# Mutating a minibinder against a large polyvalent protein-associated domain

The binder covered a mostly helical surface of its target, a large polyvalent protein-associated domain-containing protein from candidate bacterial phyla. Lysines and arginines dotted this surface and an adjoining loop, among hydrophobic, polar and a few acidic side chains.

Target sequence: MPYKTKSAKFSGTSLKDAGKNARRIYNKVIVNTKRKPFVRSAYFKNEKIFFDYFWDHLKQKGPKARFKRLQFFEAAVELIKNSKAAPALDRRSDKNEILYRFEGIIKNSNEKFYVQIKENKKNGNKYFMSCFPDQ

Starting minibinder, 69 residues: MAEFFKRFEEEIGKEDLKNLEYVLKVAVERYKKGNEEEKKEIKEVIRNLFKAWGLSEEDFEEFYKEYLQ

The predicted pose of the binder on its target:
Amino acid sequence: MPYKTKSAKFSGTSLKDAGKNARRIYNKVIVNTKRKPFVRSAYFKNEKIFFDYFWDHLKQKGPKARFKRLQFFEAAVELIKNSKAAPALDRRSDKNEILYRFEGIIKNSNEKFYVQIKENKKNGNKYFMSCFPDQ
Amino acid sequence: MAEFFKRFEEEIGKEDLKNLEYVLKVAVERYKKGNEEEKKEIKEVIRNLFKAWGLSEEDFEEFYKEYLQ
Repeated sequence: MPYKTKSAKFSGTSLKDAGKNARRIYNKVIVNTKRKPFVRSAYFKNEKIFFDYFWDHLKQKGPKARFKRLQFFEAAVELIKNSKAAPALDRRSDKNEILYRFEGIIKNSNEKFYVQIKENKKNGNKYFMSCFPDQ
Repeated sequence: MAEFFKRFEEEIGKEDLKNLEYVLKVAVERYKKGNEEEKKEIKEVIRNLFKAWGLSEEDFEEFYKEYLQ
């Protein structure tokens, strides 16, 4: 069963405002962590999920794709923290990296979305890579 | 730190700039108190924060030279 978020999708229509909302959440993570920012994953038994690559990856997208990802940022962070539902393995996984794809549903709109986490097989570290709607 | 960001006030806005400055103040204090490994990690945290706010690598390098050197 996919995780059903209490957080809504960002309701505004501008990339600038969606970015503000996501940055507010990210700022709190930075303040609440001492070194590298992270959230702990319910599925991965309280392991740290780092943000090392999220903003760099996002910056490589065009404005429309960036907006869609930022709209789901809050719900994605909630999903990581609270979901115990098993992810799918992405076909792009290889010898060096495991790509996990978690499924979530926005409670009040029933919109489906995904959260992608990357695991480095060498050290076991896990990174929040992206979030985006089902489309 | 307010002086450094004054040139971005029109672009970012006063309220957002205060939020950014607060988080940066926290990060800079952690940098100064940290050992060498912690300093390297926090430097990257600040660099990523600049990316998140749409600031350039050159802006980050100027900030680093003024506040972290």

All structures were computed rather than measured, so every effect on binding should be read as a prediction.

The binder met the target through its second and third helices. Each mutant was made from, and compared with, the best design so far, called the template. All mutations were in the binder.

## 1. Leucine 49 to phenylalanine

Mutating leucine 49 to phenylalanine lowered predicted affinity. Leu49, on helix 3, had rested against the target's Tyr26 and Ile30. The mutant could not be placed reliably; a rigid ring may have fitted this hydrophobic patch less well than leucine.

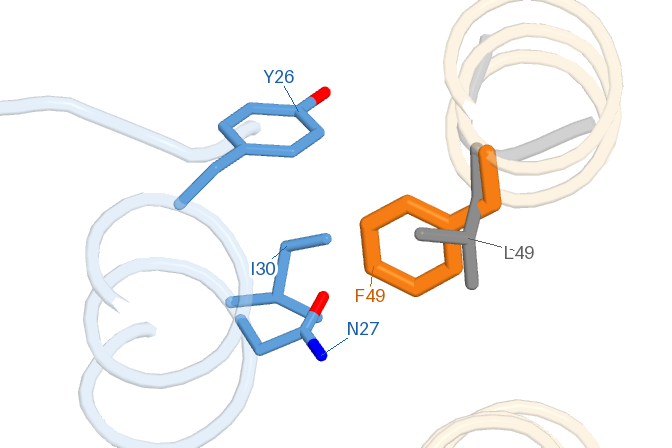
Leucine 49 to phenylalanine, overlaid on the template's pose, with the old side chain gray, the new one orange and target Tyr26, Asn27 and Ile30 blue. Each close-up shows one of several predicted models, with close polar atoms joined by dashes; the text counts only contacts that most of the models share.

## 2. Leucine 49 to lysine

Changing leucine 49 to lysine was predicted to weaken binding greatly. No dependable complex emerged. Burying a charge against target Tyr26 and Ile30 would be costly, which may explain why lysine fared worse than phenylalanine.

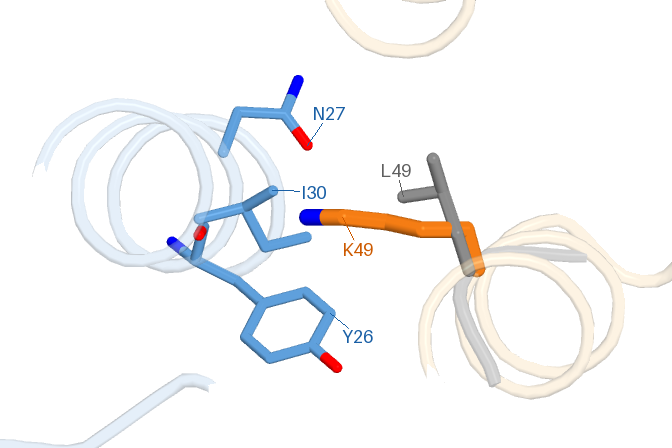
Leucine 49 to lysine, overlaid on the template's pose beside target Tyr26, Asn27 and Ile30.

## 3. Asparagine 19 to glutamate

With asparagine 19 mutated to glutamate, predicted affinity rose. Asn19, on helix 2, had only grazed the target's Asn27, whereas Glu19 formed a hydrogen bond with it, plausibly thanks to its longer reach. This mutant became the template.

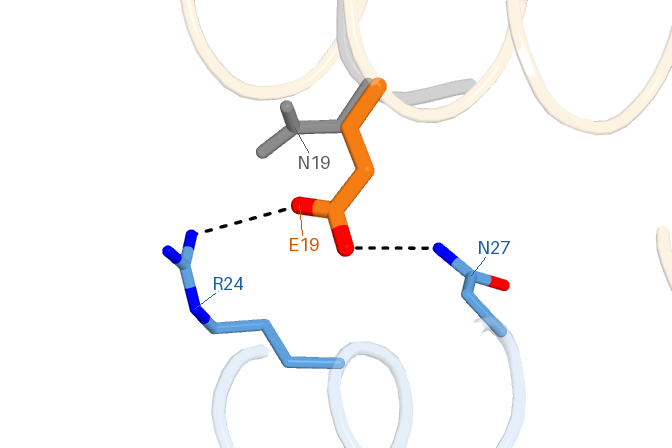
Asparagine 19 to glutamate, with target Arg24 and Asn27.

## 4. Tryptophan 53 to glutamate

The mutation of tryptophan 53 to glutamate was predicted to be very harmful. Trp53, on helix 3, had lain against target Arg23, and without it the binder's placement was uncertain. Arginine packs well on aromatic rings, and an opposite charge was apparently no substitute.

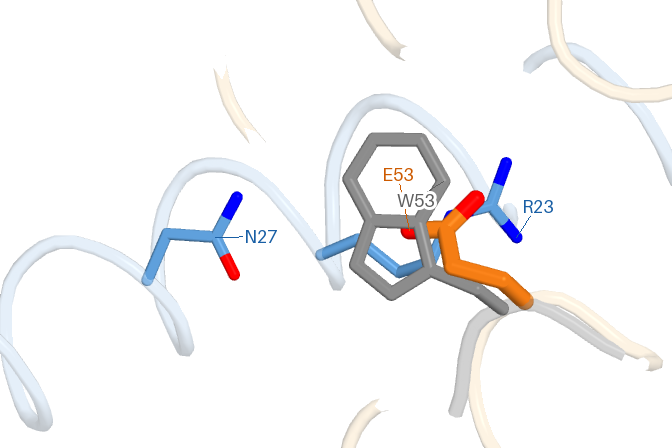
Tryptophan 53 to glutamate, overlaid on the template's pose near target Arg23 and Asn27.

## 5. Glutamate 41 to glutamine and lysine 51 to tryptophan

Together, glutamate 41 to glutamine and lysine 51 to tryptophan made predicted affinity fall sharply. On helix 3, Glu41 had formed a salt bridge with target Arg35 and touched Lys36, while Lys51 had paired with target Asp56 and touched Lys59. Both mutations removed a paired charge, but the mutant gave no trustworthy model and neither could be blamed alone.

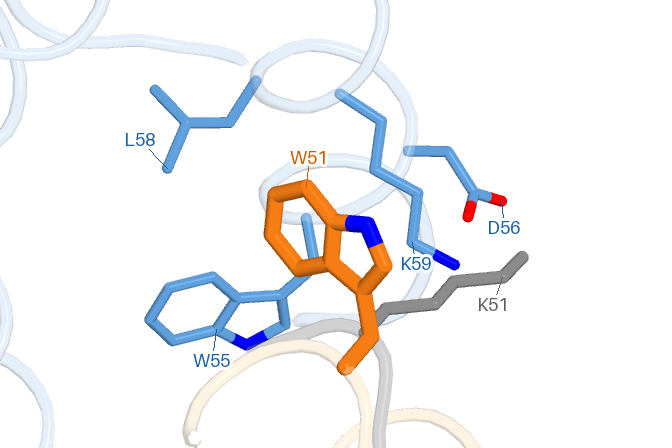
Lysine 51 to tryptophan, among target Trp55, Asp56, Leu58 and Lys59.

## 6. Glutamate 19 to aspartate and tryptophan 53 to tyrosine

Combining glutamate 19 to aspartate with tryptophan 53 to tyrosine was predicted to strengthen binding greatly. The shorter Asp19 gave up the hydrogen bond to target Asn27, but Tyr53 made its own while keeping a ring against target Arg23. On helix 2, the binder's Asp16 switched its salt bridge from target Lys20 to Arg23, and the binder's Glu15 paired with Lys20 instead.

Tyrosine's blend of ring and hydroxyl seemed to suit the site, although the gain could not be divided between the mutations. Both were carried into the new template.

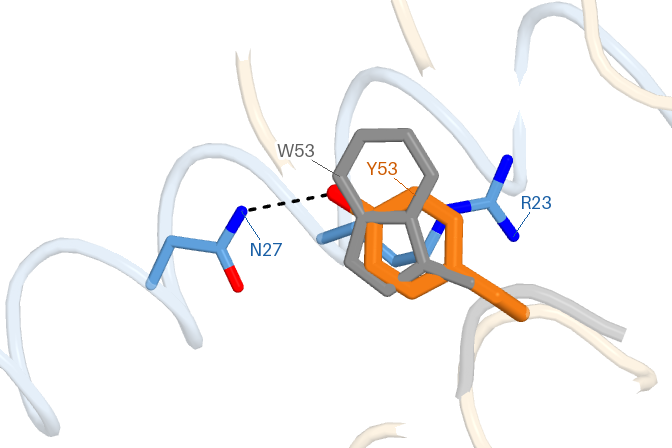
Tryptophan 53 to tyrosine, with target Arg23 and Asn27.

## 7. Aspartate 16 to tyrosine and alanine 52 to tyrosine

When aspartate 16 and alanine 52 were both mutated to tyrosine, predicted affinity fell steeply. Asp16 had paired with target Arg23. Ala52, on helix 3, had nestled against target Arg23, Tyr26 and Trp55, with a backbone hydrogen bond to the arginine. The mutant had no convincing bound arrangement, and lost charge, crowding or both could have been responsible.

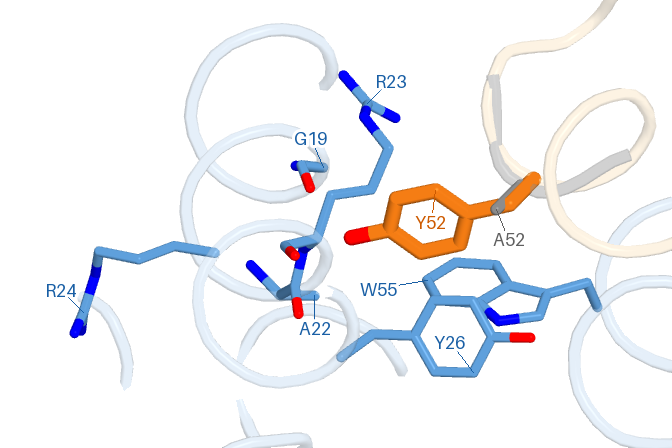
Alanine 52 to tyrosine, overlaid on the template's pose among target residues including Arg23, Tyr26 and Trp55.

## 8. Aspartate 16 to tyrosine

On its own, aspartate 16 to tyrosine was predicted to weaken binding severely, so this half of the previous pair sufficed for a large loss. The complex was again uncertain. A small acid probably suited the target's Lys20 and Arg23 much better than a bulky neutral ring.

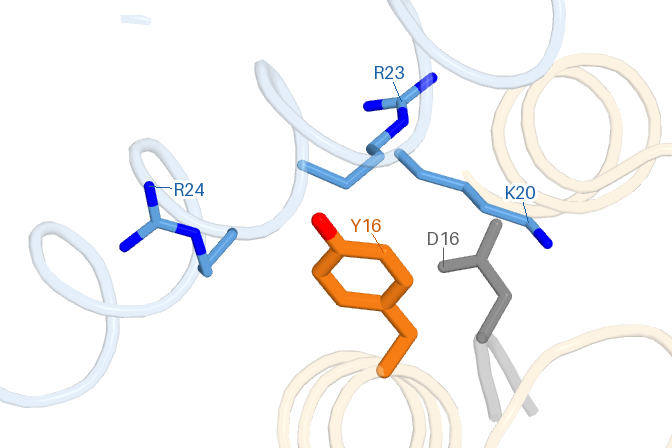
Aspartate 16 to tyrosine, near target Lys20, Arg23 and Arg24.

## 9. Valine 45 to tryptophan

Mutating valine 45 to tryptophan brought a large fall in predicted affinity. Val45, on helix 3, had sat against Pro37 in the target's loop. The mutant could not be positioned with confidence, perhaps because the indole needed more room than the loop allowed.

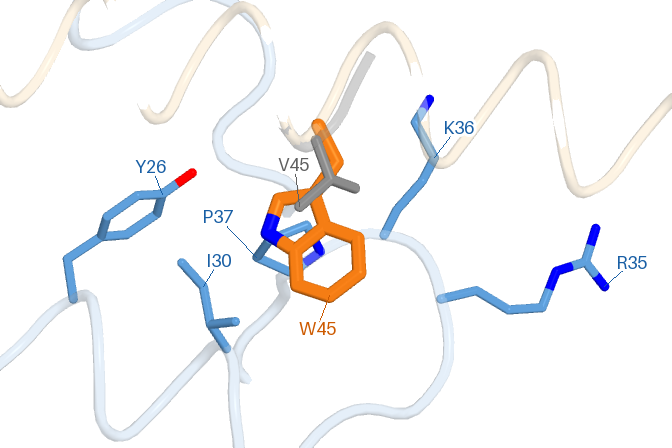
Valine 45 to tryptophan, with target Tyr26, Ile30, Arg35, Lys36 and Pro37.

## 10. Tyrosine 53 to glutamate

Tyrosine 53 to glutamate was predicted to be highly harmful. It removed the side chain that had packed against target Arg23 and hydrogen-bonded to target Asn27, leaving no credible complex. Glutamate had now lost to both tryptophan and tyrosine, suggesting that the aromatic surface mattered.

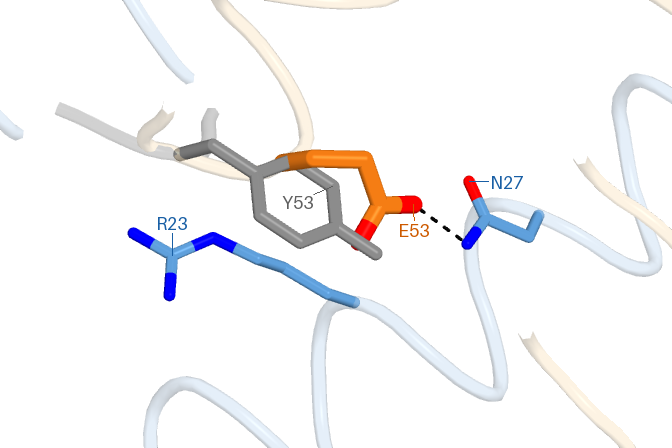
Tyrosine 53 to glutamate, beside target Arg23 and Asn27.

## 11. Glutamate 37 to tryptophan and valine 45 to threonine

The mutant pairing glutamate 37 to tryptophan with valine 45 to threonine had far lower predicted affinity. Glu37, on helix 3, had only brushed target Arg35, while Val45 had contacted target Pro37. The new contacts could not be established. A hydroxyl at a nonpolar contact or the loss of an acid near the basic loop might have hurt, but neither was tested separately.

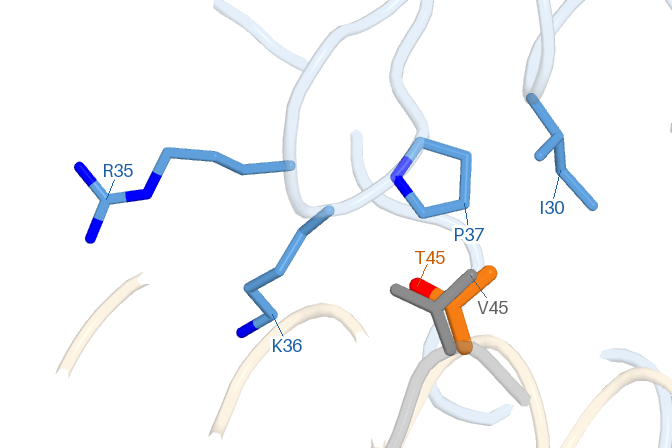
Valine 45 to threonine, overlaid on the template's pose near target Ile30, Arg35, Lys36 and Pro37.

## 12. Alanine 27 to leucine

Changing alanine 27 to leucine was predicted to be helpful. The binder's Ala27, on helix 2, had made no consistent contact with the target, whereas Leu27 reached target Ile30. The longer side chain probably covered more of that hydrophobic surface, and this mutant became the template.

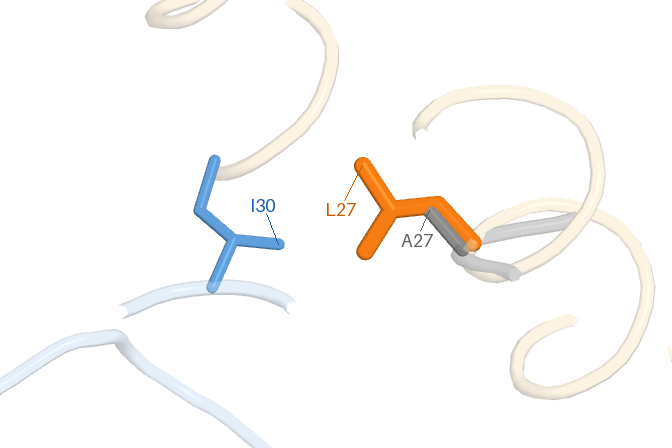
Alanine 27 to leucine, with target Ile30.

## 13. Alanine 52 to asparagine and tyrosine 53 to tryptophan

Alanine 52 to asparagine, together with tyrosine 53 to tryptophan, was predicted to weaken binding markedly. Both positions still touched the target, but the hydrogen bonds from the Ala52 backbone to target Arg23 and from Tyr53 to target Asn27 disappeared.

The binder's Glu15 and Leu49 also lost their contacts with target Lys20 and Tyr26, respectively, although its Asp16 gained a salt bridge to Lys20. Such scattered changes suggested a shift in the binder's seating, without showing which mutation caused it.

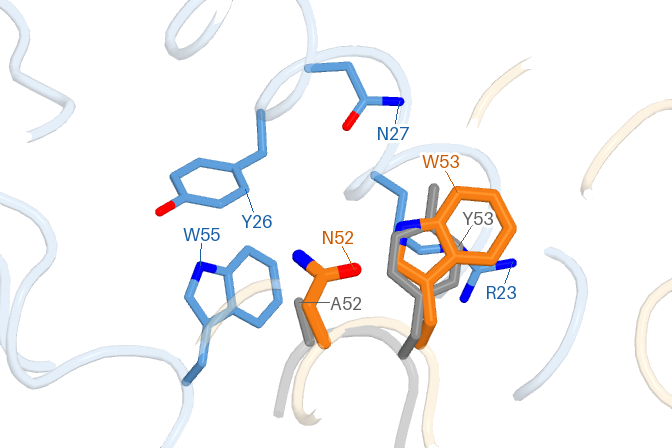
Alanine 52 to asparagine and tyrosine 53 to tryptophan, with target Arg23, Tyr26, Asn27 and Trp55.

## 14. Glutamate 11 to tryptophan and isoleucine 12 to glutamate

With glutamate 11 mutated to tryptophan and isoleucine 12 to glutamate, predicted affinity dropped sharply. Both helix 1 positions had merely skimmed target Lys16; Glu12 still did, and Trp11 had no regular partner. These marginal contacts did not explain the loss. The binder's Glu15 lost its salt bridge to target Lys20, however, so the effect may have been indirect, perhaps through disturbed packing within the binder.

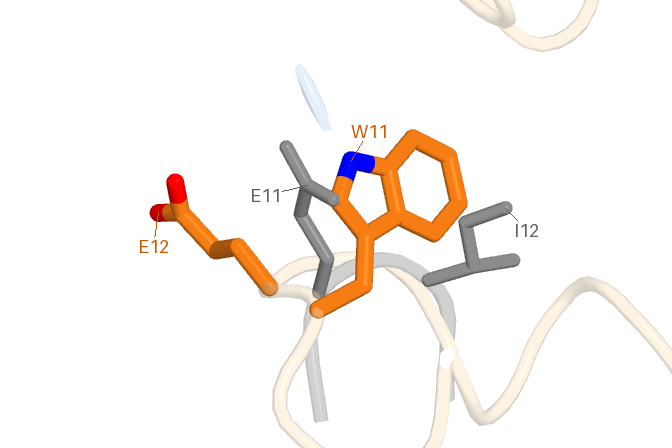
Glutamate 11 to tryptophan and isoleucine 12 to glutamate, with the template overlaid on the mutant's pose and no target residue near enough to draw.

## 15. Lysine 51 to aspartate

Mutating lysine 51 to aspartate was predicted to be harmless, leaving affinity about unchanged. Lys51 had formed a salt bridge with target Asp56. Asp51 instead paired with target Lys59 and leaned on Trp55, but lay near the like charge of Asp56, and the binder's Glu15 lost its packing on target Lys20. Gains and losses seemed to cancel, and the template kept Lys51.

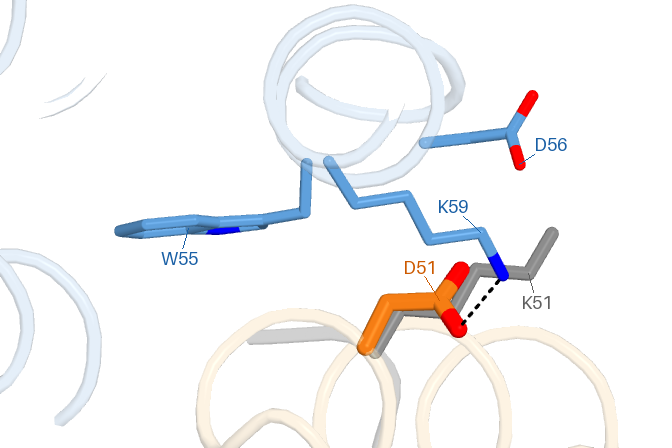
Lysine 51 to aspartate, with target Trp55, Asp56 and Lys59.

## 16. Alanine 52 to asparagine

Alone, alanine 52 to asparagine lowered predicted affinity greatly. Asn52 kept the backbone hydrogen bond to target Arg23 and the contact with target Trp55, but no longer packed against the arginine. The binder's Glu15, Asn48 and Leu49 lost contacts with target Lys20, Asp52 and Tyr26, respectively, while its Lys51 gained a backbone hydrogen bond to target Lys59. A larger, polar side chain apparently kept helix 3 from settling as before.

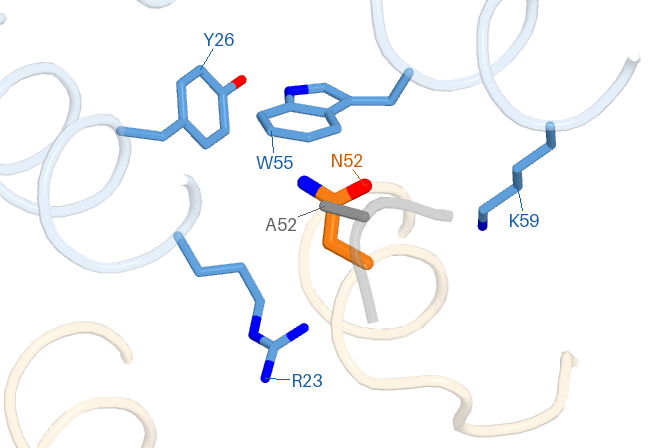
Alanine 52 to asparagine, with target Arg23, Tyr26, Trp55 and Lys59.

## The final design and what the predictions favored

The best design was mutant 12, with far higher predicted affinity than the start. It carried asparagine 19 to aspartate, alanine 27 to leucine and tryptophan 53 to tyrosine.

Final sequence: MAEFFKRFEEEIGKEDLKDLEYVLKVLVERYKKGNEEEKKEIKEVIRNLFKAYGLSEEDFEEFYKEYLQ

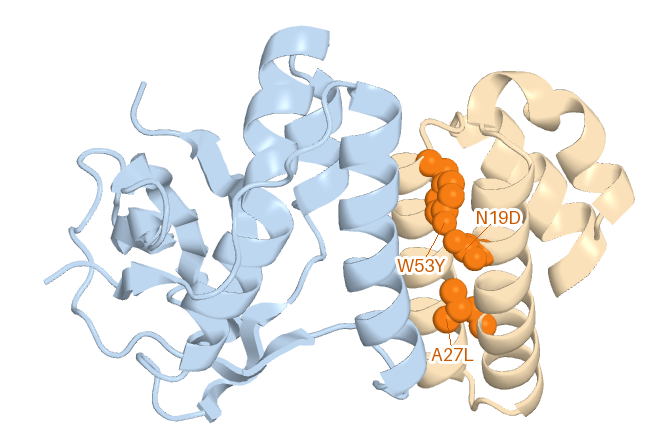
The final complex, with the target pale blue, the binder pale orange and side chains that differed from the start as orange spheres.

Around the target's Arg23, the predictions favored a binder with an acid at position 16, a small alanine at 52 and an aromatic ring at 53, where tyrosine also reached target Asn27. They favored aliphatic side chains on the hydrophobic patch: binder Leu27 on target Ile30, Leu49 on target Tyr26 and Val45 on target Pro37.

Acids faced other basic residues, with binder Glu15 at target Lys20 and binder Glu37 and Glu41 at target Arg35, while binder Arg30 hydrogen-bonded to the target's backbone. None of these was mutated alone, so their individual worth remained unknown. Binder position 51 accepted either lysine or aspartate, probably because each found an opposite charge nearby.

The predictions argued against tyrosine at binder position 16, tryptophan at 45, phenylalanine or lysine at 49, asparagine at 52 and glutamate at 53. Extra size was favored where a side chain had fallen short of the target, and disfavored where it already packed closely.